# A minibinder on the surface of a MarR regulator

The binder covers a stretch of helices and loops on a MarR-family DNA-binding transcriptional regulator from Saccharopolyspora. This surface mixes hydrophobic side chains with charged and polar groups, and the 84-residue minibinder meets it mainly through its second and fourth helices. Every structure and every conclusion about binding here comes from computation rather than measurement.

Target sequence: MVVKIDSPLPPEQLGPRLAEIYAVLGPLYRRATRVVENESPHTGLSVGVRTVLELLVRTGTAETVPQIARTLGLSRQFVQRMVNDALEQGFVVLKRNPAHRRSSLVELTEPGQTAIRTVQGSEHEVLGHVDGDLTDAEIATTLRVLRRMLAAVNEIDV

Starting binder: GETLYEQLIKAADSGDKKKVASVLKDFQRKLEELRLTSVMGGDDAEEAKKELEEVKKELNKILDRYAKKFPAQVFFMKFFIDVV

Co-folded model of the target and the binder:
Amino acid sequence: MVVKIDSPLPPEQLGPRLAEIYAVLGPLYRRATRVVENESPHTGLSVGVRTVLELLVRTGTAETVPQIARTLGLSRQFVQRMVNDALEQGFVVLKRNPAHRRSSLVELTEPGQTAIRTVQGSEHEVLGHVDGDLTDAEIATTLRVLRRMLAAVNEIDV
Amino acid sequence: GETLYEQLIKAADSGDKKKVASVLKDFQRKLEELRLTSVMGGDDAEEAKKELEEVKKELNKILDRYAKKFPAQVFFMKFFIDVV
């Protein structure tokens, strides 16, 4: 009796299988961004403001505009525009940067934290009611595969 | 100045893989900024939307020309164009 085990796919088999994943990622990404865009009138968070707030929640720290720009892969000028929108709405404030007095740290306010937390909580609830039988192991495997694909793409950019 | 399109064609013609990757990264930034502008509700949203589609179209023409020479870069950049 031969016990079958998972083994690495050879390149000629792996390529087509990864292409199948990319074929799903495109529509998934487009649909997800459309959902966020359609919800912005109801949440009070434009896509630009949301992008800044999500980053600050994820890092858990106040960040300078140059730091945000590097993380997002966007120009400083473009990030400044999004930060200005968030400032105008009271979702962030500028704090003194003890490491560099001529730069300011962009920090979430209590209203900003509440706004992004509310939107993310609502989205997590919707995701949790998706009809399916997905297991933790399946999610962990998917994340591993997606992270490996991301690393490969980043290597090509060098 | 030299446009991103001109930079890409020049780099691709010379076979400079690192410069091709660098210029494509600049295109990714430009496309993402246009996409965000198009959905941020400012006075420039409609113009950004039109420019986004124009850049996608022109960049695809260049990518098609060099698909055999830079197959990996073209594949991933076309994926990016499709999702932006």
């Amino acid at each position: 009796m031969v016990v079958k085990i998972d083994s690495p796919l050879p390149p000629e088999q792996l390529g087509p299988r990864l292409a199948e994943i990319y074929a799903v990622l495109g529509p998934l990404y487009r649909r997800a961004t459309r959902v966020v865009e359609n919800e912005s009138p109801h949440t009070g968070l434009s896509v630009g403001v949301r992008t800044v707030l999500e980053l600050l929640v994820r890092t858990g720290t106040a960040e300078t505009v140059p730091q945000i720009a590097r993380t997002l892969g966007l120009s400083r000028q473009f990030v400044q525009r999004m930060v200005n929108d968030a400032l105008e709405q009271g979702f962030v404030v500028l704090k003194r940067n003890p490491a560099h007095r001529r730069s300011s740290l962009v920090e979430l306010t209590e209203p900003g934290q509440t706004a992004i937390r509310t939107v993310q909580g609502s989205e997590h609830e919707v995701l949790g009611h998706v009809d399916g039988d997905l297991t933790d192991a399946e999610i962990a495997t998917t994340l591993r595969v997606l992270r490996r694909m991301l690393a490969a793409v980043n290597e090509i950019d060098v | 100045g030299e446009t991103l399109y001109e930079q890409l064609i020049k780099a691709a013609d010379s076979g400079d893989k690192k410069k091709v990757a660098s210029v494509l990264k600049d295109f990714q930034r430009k496309l993402e900024e246009l996409r965000l502008t198009s959905v941020m509700g400012g006075d420039d949203a409609e113009e950004a939307k039109k420019e986004l589609e124009e850049v996608k179209k022109e960049l695809n023409k260049i990518l098609d020309r060099y698909a055999k020479k830079f197959p990996a870069q073209v594949f991933f950049m076309k994926f990016f164009i499709d999702v932006v």

Mutations always refer to the binder, and each trial builds on the best design so far.

## Contacts along helices 2 and 4

Binder V39 packs against target E37 and V47, and binder F75 against target Y22. Might V39→Q + F75→M be expected to bind more poorly?

No, predicted binding is similar, so the starting design stays. Q39 adds a hydrogen bond to target E37, but binder R35 loses its salt bridge there. M75 only grazes target Y22, and binder F76 loses touch with it. Gains and losses may cancel.

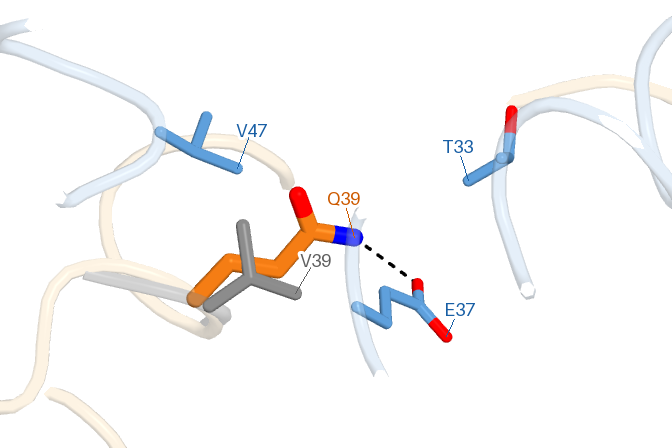
V39→Q near target T33, E37 and V47, with the old side chain gray, the new one orange and target residues blue. Throughout, dashed lines are the polar contacts of just the one model drawn; the text follows the consensus of the predictions, so the two can differ.

Binder T37 brushes target F78 and R81, while binder V83 rests on target G26 and Y29. Does T37→I + V83→I improve complementarity?

No, modelled binding worsens. I37 packs against target F78 and I83 keeps the valine's partners, while binder M40 loses target R81. Extra bulk may fit poorly, though neither mutation can be singled out.

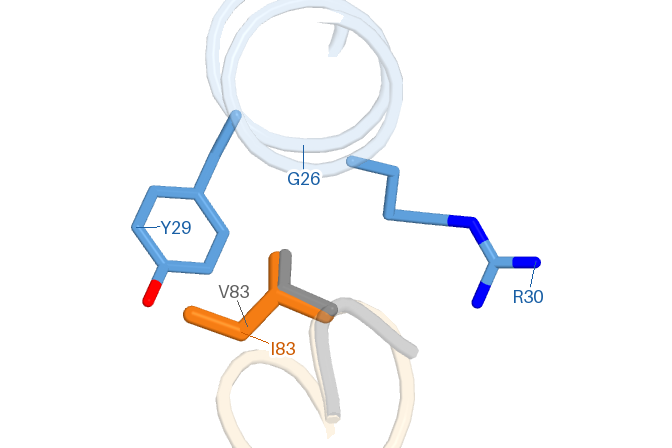
V83→I beside target G26, Y29 and R30.

## Helix 2 and the target's loops

Binder R29 lies against target L74 and S75. What is R29→Q likely to do to binding?

Likely enhance it, and this becomes the best design so far. Q29 keeps both partners, though binder M40 loses target R81. The contacts do not explain the gain, but a neutral amide may suit this arginine-rich part of the target better than another positive charge.

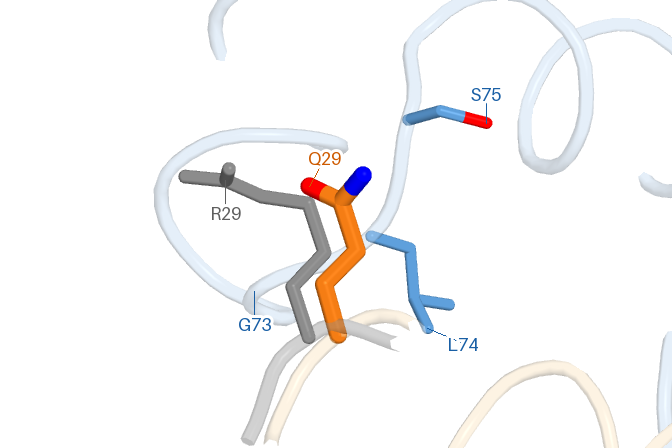
R29→Q beside target G73, L74 and S75.

Binder L36 packs against target L74 and F78, and binder M40 against target G48 and F78. If the budget covers only improved binders, does L36→Y + M40→D qualify?

It does: predicted binding rises, and both mutations are carried forward. Y36 keeps the leucine's partners, extends to target V47, G48, T51 and M82, and hydrogen-bonds to T51. D40 sits against target S46 and V47 and hydrogen-bonds to the backbone of V47 and G48.

The ring seems to fill a hydrophobic pocket, while the carboxylate suits the backbone NH groups at the start of a target helix. Together they apparently outweigh the loss of binder E32's packing on target L74 and binder D44's salt bridge to target R81.

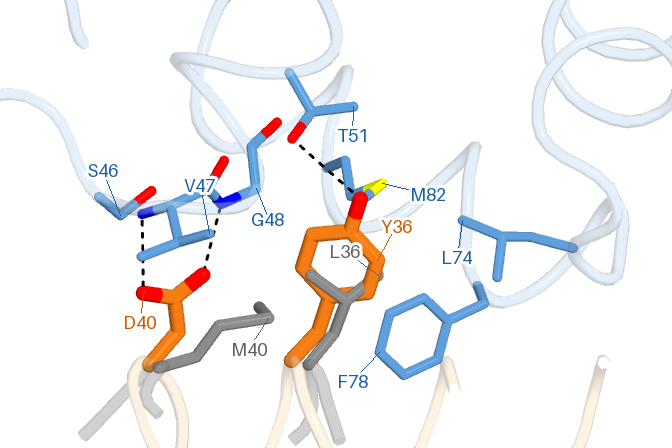
L36→Y + M40→D among target S46, V47, G48, T51, L74, F78 and M82.

## Beside the target's C-terminus

Binder A21 grazes target D157, and binder I81 has no stable target contact. Would A21→N + I81→V outcompete the best design so far?

Plausibly not; they look evenly matched, and neither mutation is kept. N21 just brushes target I156 and V81 makes no lasting contact, so the interface hardly changes.

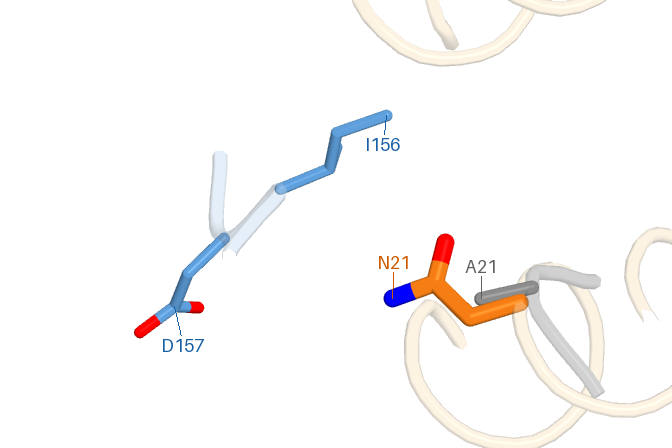
A21→N near target I156 and D157.

Might A21→N alone, replacing the alanine that skims target D157, be expected to weaken binding?

No, binding should again be similar, and A21 stays. N21 lightly touches target I156, D157 and V158, and binder V84 gains a backbone hydrogen bond to target R34, with no evident benefit. Position 21 seems peripheral enough to tolerate a small neutral residue.

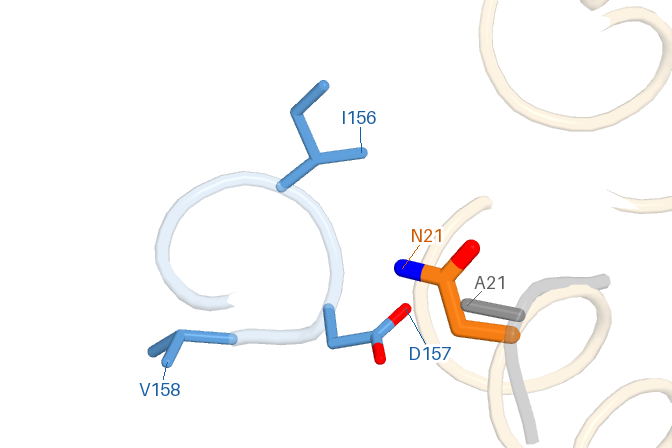
A21→N near target I156, D157 and V158.

## The middle of helix 2 and its flanks

Binder K25 barely reaches target D157, while binder Y36 fills its pocket and hydrogen-bonds to target T51. Does K25→R + Y36→W improve the fit?

No, predicted binding is far worse. R25 forms a salt bridge with target D157, and W36 keeps the tyrosine's packing partners but loses the hydrogen bond. Binder R35 also comes close to the like-charged target R34. The missing hydroxyl and larger ring are plausible causes.

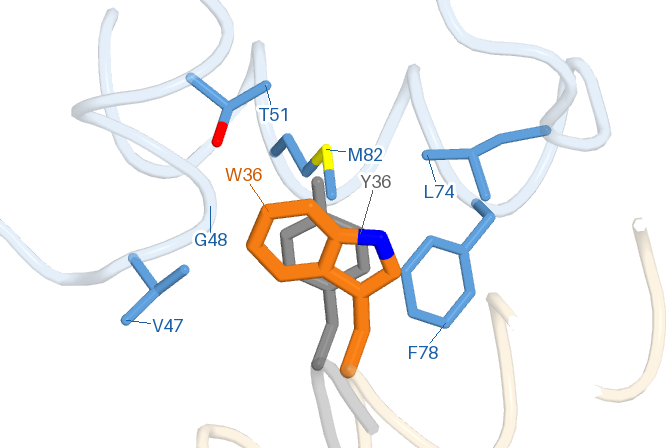
Y36→W among target V47, G48, T51, L74, F78 and M82.

Binder K17 rests on target V158, and binder Y36 again starts in the pocket by target T51. What is K17→E + Y36→W likely to do?

Likely diminish binding greatly. E17 has no stable contact, and W36 loses both the bond to target T51 and the packing on G48. Binder D82 also loses its backbone hydrogen bond to target R30. Tryptophan is never tested alone, but sharp drops with different companion mutations suggest the pocket prefers tyrosine.

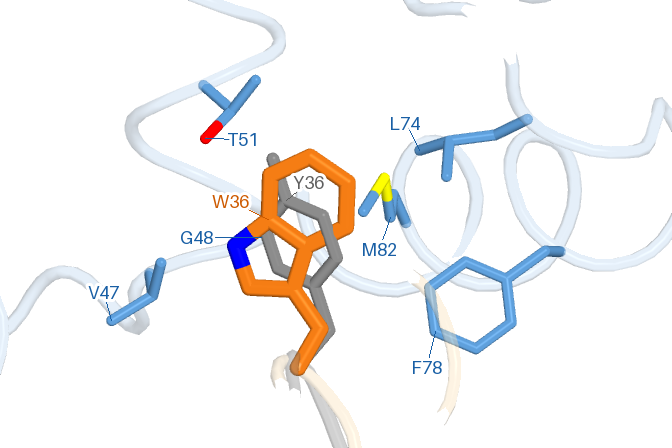
Y36→W with target V47, G48, T51, L74, F78 and M82.

Binder R35 forms a salt bridge with target E37. Does R35→K earn a place in a budget reserved for better binders?

It doesn't; modelled binding falls steeply. K35 keeps the salt bridge, while binder Y36 loses target M82 and binder E32 regains target L74. These shifts hardly explain so large a drop. Arginine's broad guanidinium group may hold a geometry that lysine cannot.

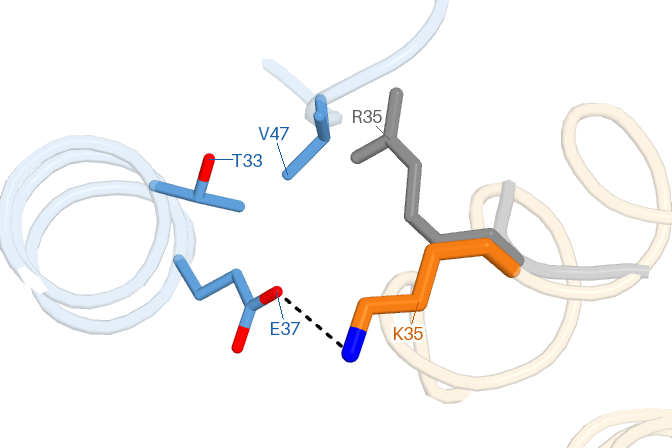
R35→K near target T33, E37 and V47.

## Helix 4 against the target's helix

Binder F79 spans target Y22, L25 and G26. Would F79→I outcompete the best design so far?

No, it would plausibly lose. I79 touches only target Y22. A flat ring can cover the space left by a glycine, which the shorter, branched isoleucine probably cannot reach.

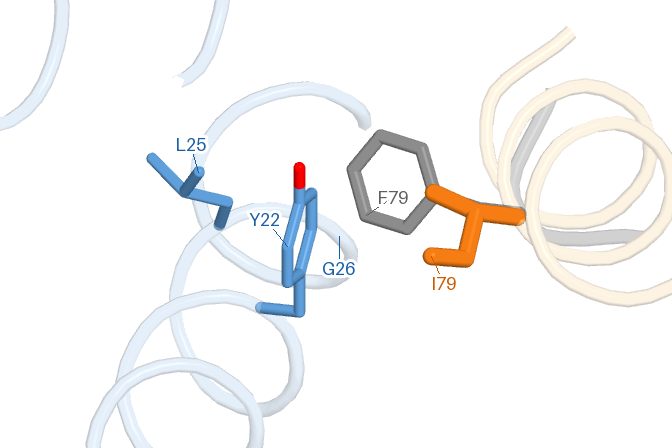
F79→I beside target Y22, L25 and G26.

## Around the edges of the pocket and beyond

Binder A21 grazes target D157, while binder D40 packs by target S46 and bonds to the backbone of V47 and G48. Might A21→E + D40→E be expected to bind more poorly?

Yes, much poorer binding is expected. E21 packs against target I156 and V158 but brings its negative charge near D157. E40 loses the backbone bonds and only skims target G48. Charge repulsion and an overlong side chain could each contribute.

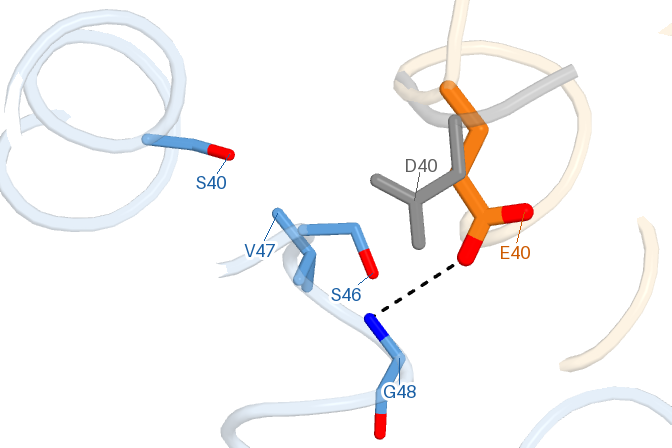
D40→E near target S40, S46, V47 and G48.

Binder T37 lightly touches target F78. Does T37→D improve complementarity?

No, predicted binding worsens, even though D37 packs against target F78 and forms a salt bridge with R81. The contacts do not account for this. Stripping water from a carboxylate beside an aromatic ring may cost more than the bridge repays.

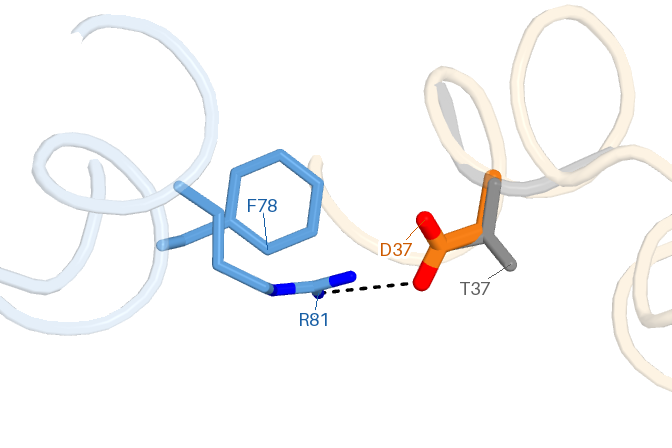
T37→D beside target F78 and R81.

Binder Q28 has no stable target contact, and binder E32 just brushes target L74. What is Q28→R + E32→L likely to do to binding?

Likely enhance it, and both join the best design so far. L32 packs against target L74, a natural hydrophobic partner, while R28 makes glancing contact with the oppositely charged target D157. Either or both could supply the gain.

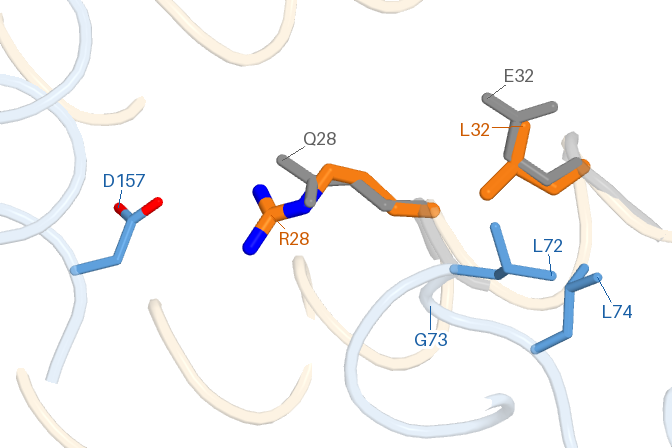
Q28→R + E32→L with target L72, G73, L74 and D157.

Binder R28 grazes target D157, and V84, at the binder's tip, makes no lasting contact. With funds only for improvements, does R28→I + V84→L qualify?

No, predicted binding drops sharply. Neither new residue holds a target contact, although binder D82 gains a salt bridge to target R30. Losing the attraction to target D157 may matter, but the contacts leave the size of the fall unexplained.

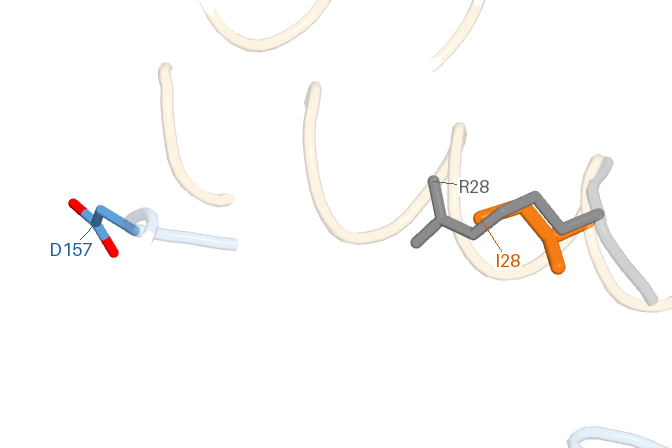
R28→I near target D157.

Binder V83 sits against target G26 and Y29. Would V83→R outcompete the best design so far?

No, it would plausibly lose. R83 keeps the same partners, so the contacts give no clear cause. Together with the earlier isoleucine variant, this hints that the site prefers something compact.

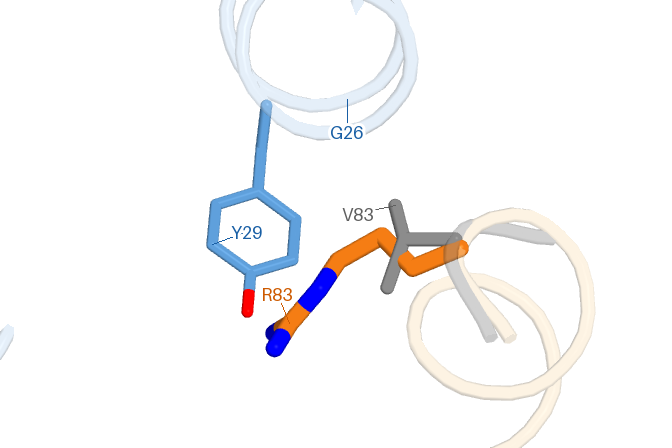
V83→R beside target G26 and Y29.

In the current model, binder A21 skims target V158 and binder T37 skims target F78. Might A21→N + T37→D be expected to bind more poorly?

Yes, poorer binding is expected. N21 brushes target D157 and V158, D37 again packs on target F78 and pairs with R81, and binder D82 gains a salt bridge to target R30. The earlier single mutations point to T37→D as the likely cause.

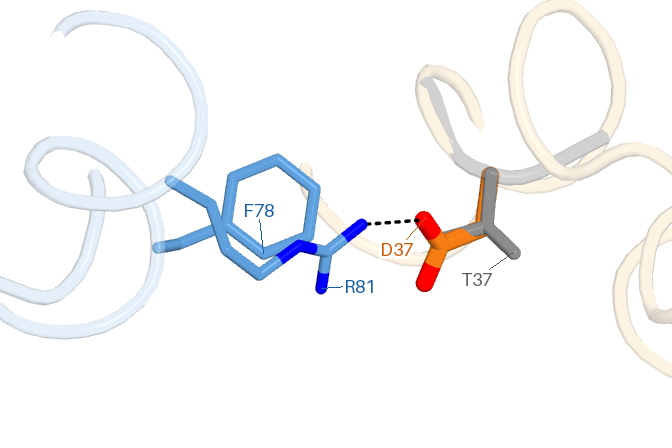
T37→D with target F78 and R81.

## The interface as a whole

The best design overall carries Q28→R + R29→Q + E32→L + L36→Y + M40→D. It is predicted to bind far better than the starting design, with a confidently modelled interface.

Final binder: GETLYEQLIKAADSGDKKKVASVLKDFRQKLLELRYTSVDGGDDAEEAKKELEEVKKELNKILDRYAKKFPAQVFFMKFFIDVV

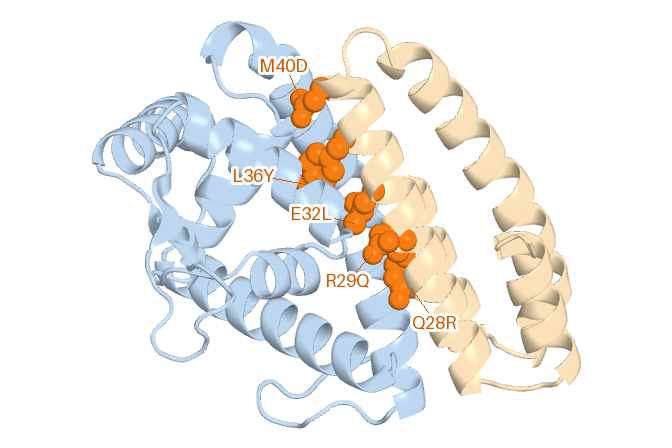
The whole final complex, with the target pale blue, the binder pale orange and side chains that differ from the start as orange spheres.

On binder helix 2, the predictions favor tyrosine at 36, filling the hydrophobic pocket and bonding to target T51, with a short aspartate at 40 to meet the backbone of target V47 and G48. Binder Q29 and E33 hydrogen-bond to target S75, while binder L32 and V39 cover target L74 and V47, respectively. Arginine is favored at 35, opposite target E37, and possibly at 28, near target D157.

On binder helix 4, the favored arrangement has F75, F76 and F79 around target Y22, with F76 reaching target V153 and I156, and a compact V83 against target G26 and Y29.

The predictions argue against lysine at binder position 35, aspartate at 37, isoleucine at 79 and arginine at 83. Tryptophan at 36, glutamate at 21 or 40, and isoleucine at 28 are also suspect, though each is tested only alongside another mutation. On this surface, a new salt bridge is no guarantee of better predicted binding.